# Nanobody mutants against a Methylosinus NYN domain-containing protein

Target, the NYN domain-containing protein from Methylosinus: MRSCDRSAIFIDGANLHFAVGCLGIDLDYARLLRLLRGGSPAAKVFYYAASTEAQSDGSASRLTDWLAYNGYVVVAKPVAQSVDVFGRRRNIGSIDVDLAVAALAMAEHVEAMTLVSGNGAFRPLIEAVQRKGVRVSVASTIRTRPPIIAEDLRRQADEFIDLADLADEIRRAPFETVGRRSPPRPE

Starting nanobody (VHH), numbered sequentially along the chain: QVQLQESGGGSVQAGGSLKLSCAASGRTFSRYAVGWFRQAPGQDREFVATISRSGIKLYADSVKGRFTISRDNAKNTGYLQMNSLKPEDTAVYYCAANPKGMSRREEDYDYWGQGTQVTVSS

This is the structural model for those sequences.
């Protein structure tokens, strides 16, 4: 009998970035990794990122490179942008399906899973993972206007963890981040 | 409905250690996040530590590095290991349970034990 459950953590990078931005949290990704692993130090932490080459040469690459060298399993996917008839930029493609397929496959190998996202499109994923006997926690926030987490996703989860409650644990510490192996700030 | 009972309190000298237990009965313990709070005479009850159902742990700044929260769902018991105790840690310690998840705020916890006294002498 195992002394602790096998677990995996799936991070929707864009959703997390948006959520912590709305909360005013300057995220320390090293602190986040340690916190998410706190109950399962061997857990793999997957970070899903969609990128566009037209918007941010170098900055997204610097973050994903740093993450890959600092304990994250990074899954990066370039996505295209189009301009609609009103001149607004819209992404063509999404990394959500890639995350969902990987998480559903991982459900065969773990007893617990954490999804870091508030995107309601993941509700069917959570249900399917739960049907395999896996307990699912969701980390997002209701403390924004509007709430980042979809209510149906929050209700589906076995546990909801509000990022606002984690703020002091995951924000950059001014003296610890200066001149050290601090992650690049995403732009 | 879950019922909680703390144990393990007592008196120790500064620098000593105590381990508090929070035994749960009624409903399955694994359904709850667990919190520890404390109240010194004449003070408001304050957050000490919490552990989510997934094992994420949070601590008050005043106890970080000295206290460790844990849980054993098979024994329906939560624990608070308190090392390097100081006189300012003297308080009644309460365990609490929240079916909706972890929180630093006492008002989010639905179920409470009766408390156990911890006294740290200099």
């Amino acid at each position: 009998m195992r002394s602790c459950d096998r677990s995996a953590i799936f991070i929707d990078g864009a959703n997390l970035h948006f959520a912590v931005g709305c909360l005013g949290i300057d995220l320390d990704y090293a602190r986040l990794l340690r916190l998410l692993r706190g109950g399962s130090p061997a857990a793999k932490v997957f970070y899903y990122a969609a990128s566009t080459e037209a918007q941010s040469d170098g900055s997204a690459s610097r973050l994903t490179d740093w993450l890959a060298y600092n304990g994250y399993v990074v899954v990066a996917k370039p996505v295209a942008q189009s301009v609609d008839v009103f001149g607004r930029r819209r992404n063509i493609g999404s990394i959500d399906v890639d995350l969902a397929v990987a998480a559903l496959a991982m459900a065969e190998h773990v007893e617990a899973m954490t999804l870091v996202s508030g995107n309601g499109a993941f509700r069917p994923l959570i249900e399917a993972v739960q049907r395999k006997g896996v307990r699912v926690s969701v980390a997002s926030t209701i403390r924004t206007r509007p709430p980042i987490i979809a209510e149906d996703l929050r209700r589906q989860a076995d546990e909801f963890i509000d990022l606002a409650d984690l703020a002091d644990e995951i924000r950059r510490a001014p003296f610890e981040t200066v001149g050290r192996r601090s992650p690049p700030r995403p732009e | 409905q879950v019922q909680l009972q703390e144990s393990g309190g007592g008196s120790v000298q500064a620098g000593g250690s105590l381990k508090l237990s929070c035994a749960a009965s009624g409903r399955t313990f694994s359904r709850y996040a667990v919190g520890w709070f404390r109240q010194a005479p004449g003070q408001d009850r304050e957050f000490v530590a919490t552990i989510s159902r997934s094992g994420i742990k949070l601590y008050a700044d005043s106890v970080k590095g000295r206290f460790t929260i844990s849980r054993d769902n098979a024994k329906n018991t939560g624990y608070l290991q308190m090392n390097s105790l100081k006189p300012e840690d003297t308080a009644v310690y309460y365990c609490a349970a929240n079916p909706k998840g972890m929180s630093r705020r006492e008002e989010d916890y639905d179920y409470w034990g009766q408390g156990t006294q911890v006294t740290v002498s200099s």

Nothing here comes from a binding experiment: every structure and every outcome is a computed prediction.

## G101A

The mutation G101A in CDR3 brings a large predicted gain over the starting nanobody. Gly101 only grazes the target's Glu159 and Phe160, whereas alanine packs against Phe160. The neighbouring binder residues Lys100 and Met102 both gain backbone-to-backbone hydrogen bonds with Phe160, and the binder's Leu58 reaches target Asp165, although two CDR2 contacts are lost.

Alanine adds a methyl group and restricts the backbone, which probably helps CDR3 settle along this target strand. The mutant becomes the reference, the best design so far, on which the next mutation is made and against which it is judged.

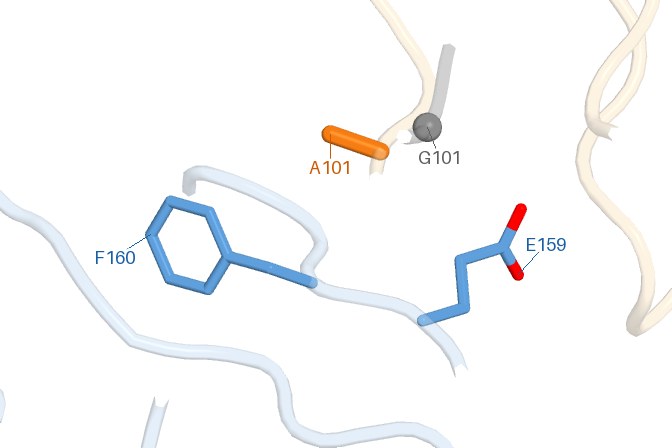
G101A beside target Glu159 and Phe160, with the old side chain in gray, the new one in orange and target residues in blue. Throughout, dashed lines are the polar contacts of just the one model drawn; only those that persist from model to model count as bonds in the text.

## G55R

Predicted binding is essentially unchanged by G55R in CDR2. Gly55 lies lightly against the target's loop residues Gly38 and Gly39. Arginine packs on Gly39, and the binder's Arg104 gains packing on target Asp165, but the new charge finds no salt bridge. The mutation is not kept.

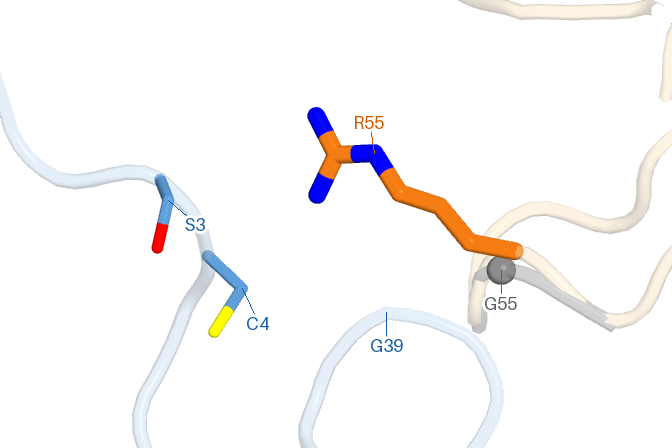
G55R with target Ser3, Cys4 and Gly39.

## R53N

Replacing Arg53 of CDR2 with asparagine, R53N, leaves predicted affinity about level. The arginine packs on the target's Arg135 and Glu159 and hydrogen-bonds to the backbone of Asp158, but it also puts a positive charge near that of Arg135.

Asparagine removes the repulsion, keeps the Glu159 contacts and hydrogen-bonds to target Ser137. It gives up the Asp158 bond and the Arg135 packing, so the changes may cancel. The reference keeps Arg53.

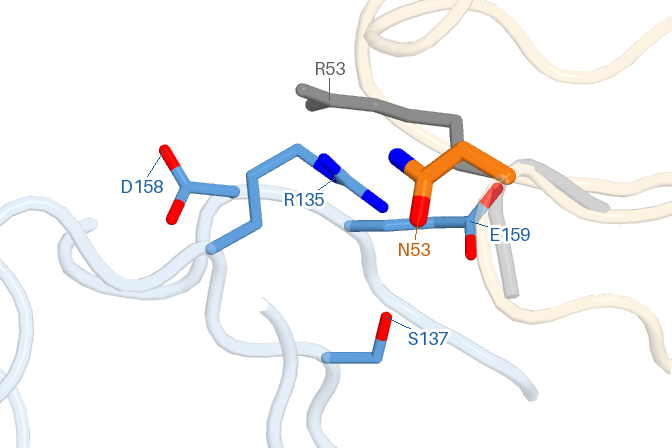
R53N with target Arg135, Ser137, Asp158 and Glu159.

## S54Y

With S54Y in CDR2, predicted binding is much weaker. Ser54 sits in loose contact with the target's Gly39, Thr114, Ser137, Glu159 and Ile161. The mutant cannot be placed reliably on the target, so its contacts cannot be read. A plausible inference is that the space among these residues is too small for an aromatic ring. Serine stays.

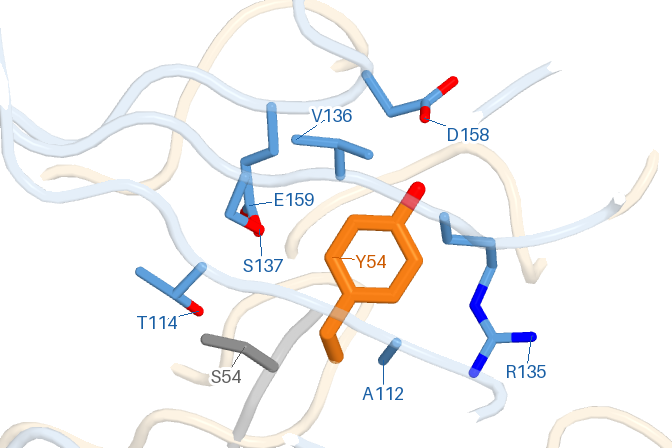
S54Y among target residues including Thr114, Arg135, Ser137 and Glu159.

## Y59E

Y59E, also in CDR2, gives a predicted loss and is discarded. Neither tyrosine nor glutamate makes a lasting contact with the target, so the contacts do not explain the result. The tyrosine may support the nanobody's own structure, or an added negative charge may be unwelcome near the target's acidic residues.

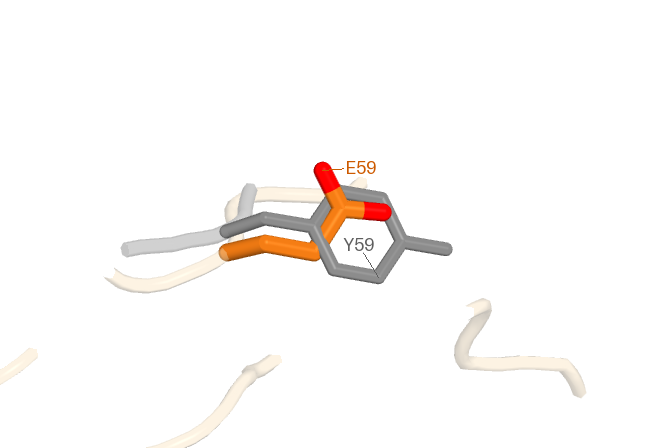
Y59E, with no target residue close enough to be drawn.

## R53I

Predicted affinity increases with R53I. Isoleucine gives up arginine's hydrogen bond to the target's Asp158, but packs on Arg135, Asp158 and Glu159 and retains the backbone hydrogen bond to Glu159. Elsewhere, binder Ser30 packs on target Arg135, and binder Ser54 and Asn73 hydrogen-bond to target Thr114 and Asp5, respectively. The binder's Leu58 loses its contact with Asp165.

Asparagine also removed the repulsion from Arg135, with no predicted gain, so charge relief alone seems insufficient. The likely advantage is a compact hydrophobic group resting on the carbon portions of charged side chains. R53I joins G101A in the reference.

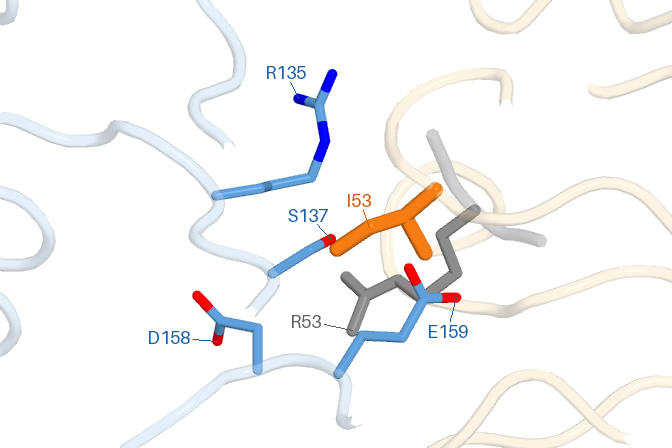
R53I with target Arg135, Ser137, Asp158 and Glu159.

## S54R

The S54R mutant shows weaker predicted binding. Like the serine in the current reference, arginine hydrogen-bonds to the target's Thr114, and it adds packing on Ser137. The binder's Lys100 also gains bonds to the target backbone at Arg155 and Ala157.

However, binder Ser30 and Ile53 lose their packing on Arg135, binder Gly55 loses a backbone bond to Gly39, and binder Asp61 approaches the like charge of target Asp168. The long side chain appears to shift the nanobody, consistent with the size limit suggested by tyrosine. The reference is retained.

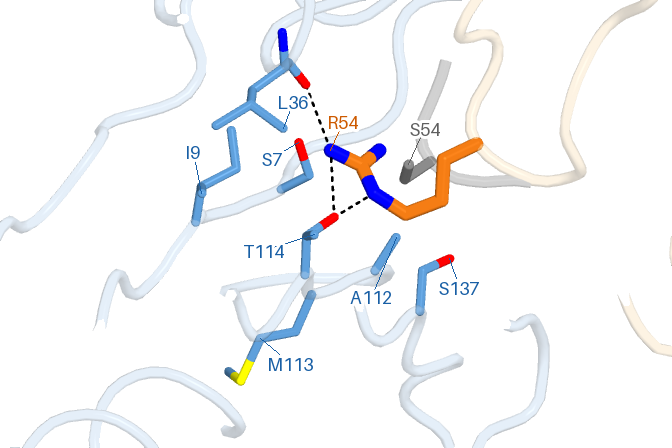
S54R among target residues including Leu36, Ala112, Thr114 and Ser137.

## P99S

P99S in CDR3 produces neither a predicted gain nor a loss. Proline and serine both just brush the target's Asp158, and the binder's Ile53 loses its packing on Arg135 at no evident cost. The rigid proline ring seems dispensable, but serine offers no advantage and is not adopted.

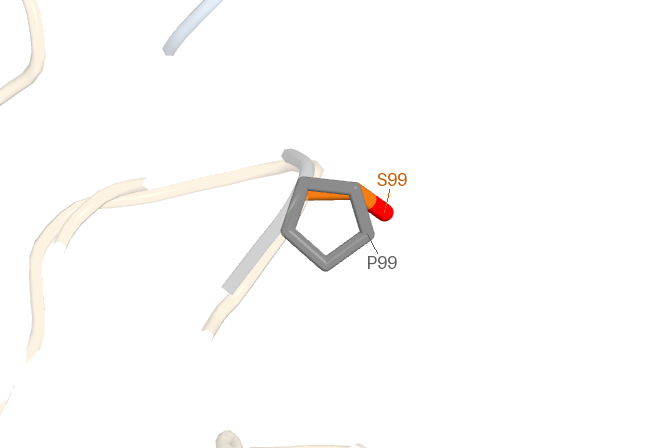
P99S, with no target residue near enough to show.

## M102I

A large predicted loss follows M102I in CDR3. Met102 pairs its backbone with the target's Phe160 and packs on Ile161. Isoleucine does neither, making only glancing contact with Glu159 and Leu166, and the bond from binder Ser54 to target Thr114 also disappears.

Both side chains are hydrophobic, so shape is the likelier cause. Methionine is slender and flexible, whereas isoleucine branches next to the backbone and may obstruct the close approach that backbone pairing needs. Met102 remains.

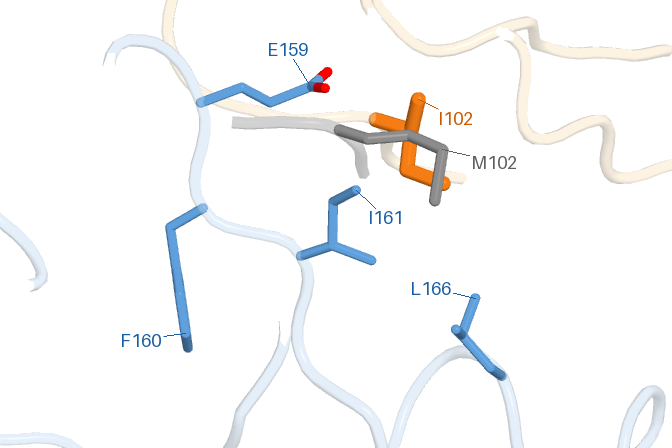
M102I with target Glu159, Phe160, Ile161 and Leu166.

## S52D

Predicted affinity decreases sharply with S52D in CDR2. Ser52 lies near the target's Glu159 and Ile161 with little direct contact. Aspartate presses against Glu159, bringing two negative charges together, and the hydrogen bond from binder Asn73 to target Asp5 is lost. Repulsion between the carboxylates probably outweighs the added packing, and the mutation is dropped.

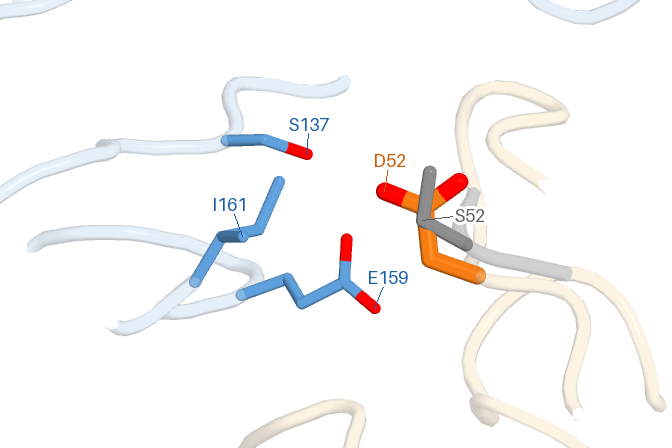
S52D with target Ser137, Glu159 and Ile161.

## S54T

S54T yields a predicted gain. Threonine preserves serine's hydrogen bond to the target's Thr114, and no new contact accounts for the improvement. Its extra methyl group may fill a little space or hold the hydroxyl in position, without the bulk of tyrosine or arginine. The reference now carries G101A, R53I and S54T.

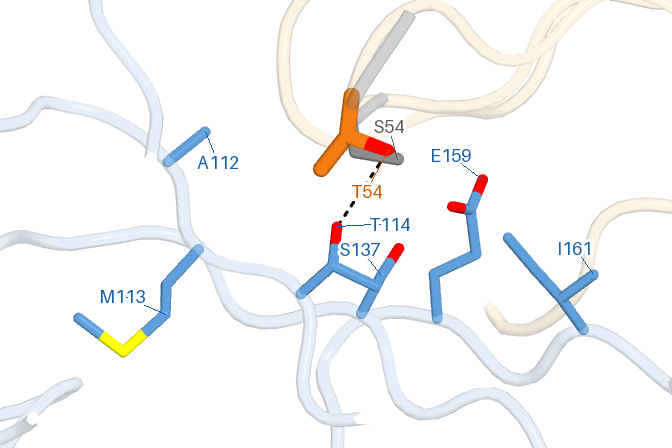
S54T among target residues including Thr114, Ser137, Glu159 and Ile161.

## S30N

In CDR1, S30N makes no appreciable difference to predicted binding. Serine and asparagine both pack on the target's Arg135 and hydrogen-bond to it through their own backbone, an interaction that needs no particular side chain. Ser30 is kept.

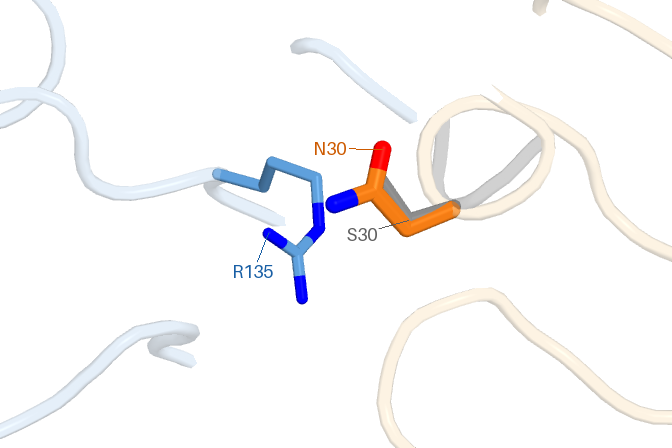
S30N beside target Arg135.

## A33K

For A33K in CDR1, the result is a large predicted loss. Ala33 makes only slight contact with the target's Glu159. Lysine packs on that residue and hydrogen-bonds to the backbone of Asp158, but forms no salt bridge with either.

Meanwhile, binder Thr54 loses its bond to target Thr114, and binder Arg104 its bond to the backbone of Asp165. Accommodating the long side chain probably disturbs both CDR2 and CDR3, despite the seemingly complementary charge. The reference keeps alanine.

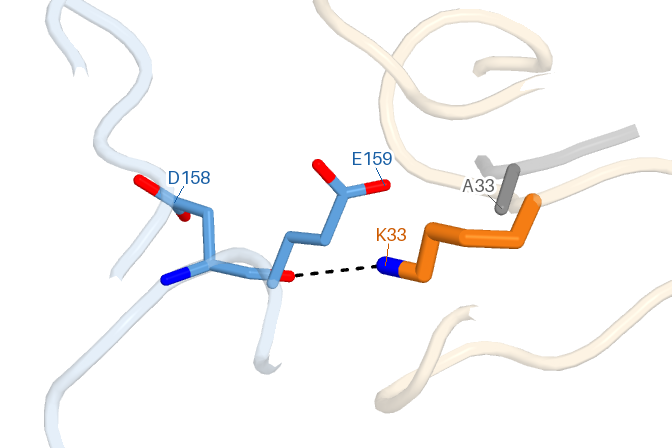
A33K with target Asp158 and Glu159.

## G55S

Predicted affinity holds steady with G55S. Glycine skims the target's Gly38 and Gly39, while serine skims only Gly38. Together with the arginine mutant, this suggests a tolerant position where a side chain has little to grip. Gly55 stays.

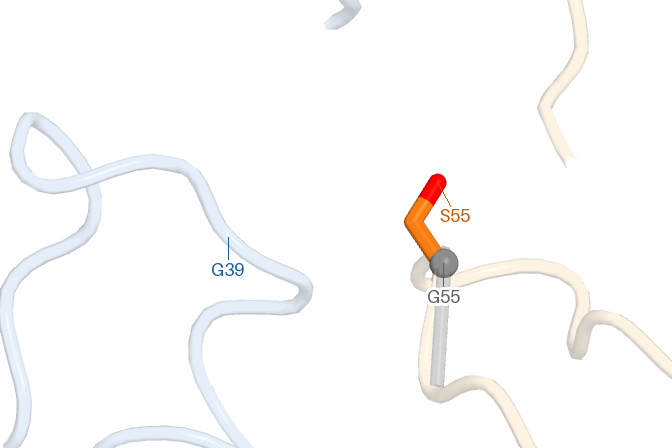
G55S beside target Gly39.

## P99R

The P99R mutant matches the reference in predicted binding. Proline's faint contact with the target's Asp158 goes, and arginine finds no steady partner, although binder Lys100 gains a backbone-to-backbone hydrogen bond with Asp158. As with serine, the side chain seems to contribute little, and the mutation is not carried forward.

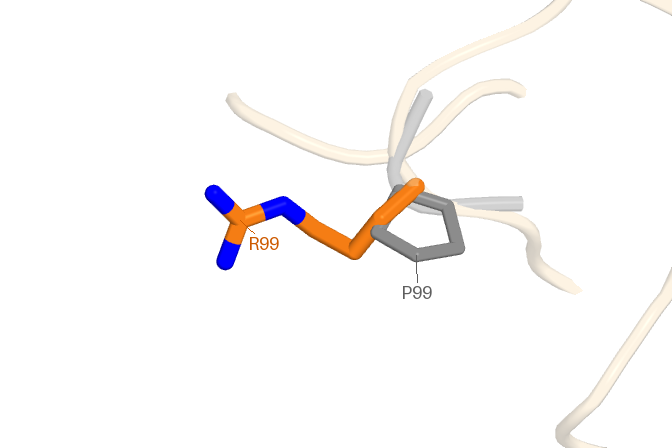
P99R, with no target residue within drawing range.

## The final design

The best design combines R53I, S54T and G101A. Its predicted binding is much stronger than that of the starting nanobody, and its interface is modelled with confidence.

Final sequence: QVQLQESGGGSVQAGGSLKLSCAASGRTFSRYAVGWFRQAPGQDREFVATISITGIKLYADSVKGRFTISRDNAKNTGYLQMNSLKPEDTAVYYCAANPKAMSRREEDYDYWGQGTQVTVSS

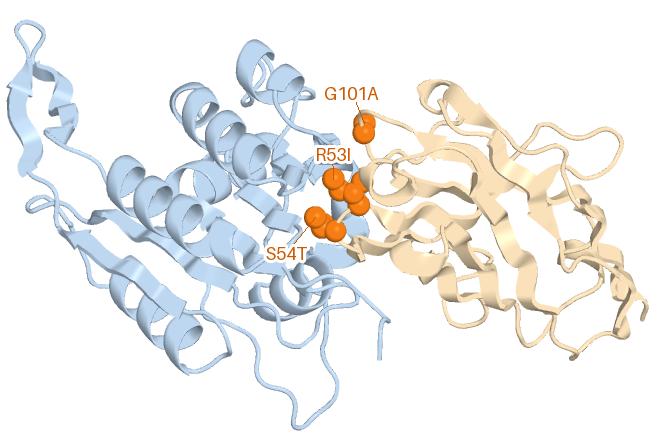
The whole final complex, with the target in pale blue, the binder in pale orange and the side chains that differ from the start as orange spheres.

## What this target wants from a binder

The predictions favor close pairing with the target's Glu159–Ile161 strand. Binder Lys100 and Met102 bond to the backbone of Phe160, with alanine preferred to glycine at 101 and unbranched methionine to isoleucine at 102. In CDR2, they favor a compact hydrophobic residue at 53, against Asp158 and Glu159, and a small hydroxyl-bearing residue at 54, preferably threonine, facing Thr114.

Other modelled contacts surround this core, though their side-chain requirements are untested. Binder Ile56 packs on target Leu35 and Leu36, and binder Leu58 on Leu166 and Glu169. Binder Arg31 and Lys64 form salt bridges with Asp158 and Glu169, respectively, while binder Asn73 bonds to Asp5 and binder Arg104 to the backbone of Asp165.

Binder positions 30, 55 and 99 tolerate the substitutions tried. The predictions argue against bulky side chains at 54, lysine at 33, an acid at 52 beside target Glu159, and glutamate in place of Tyr59. Overall, they favor small refinements of fit that preserve the existing backbone pairing and the bond to Thr114.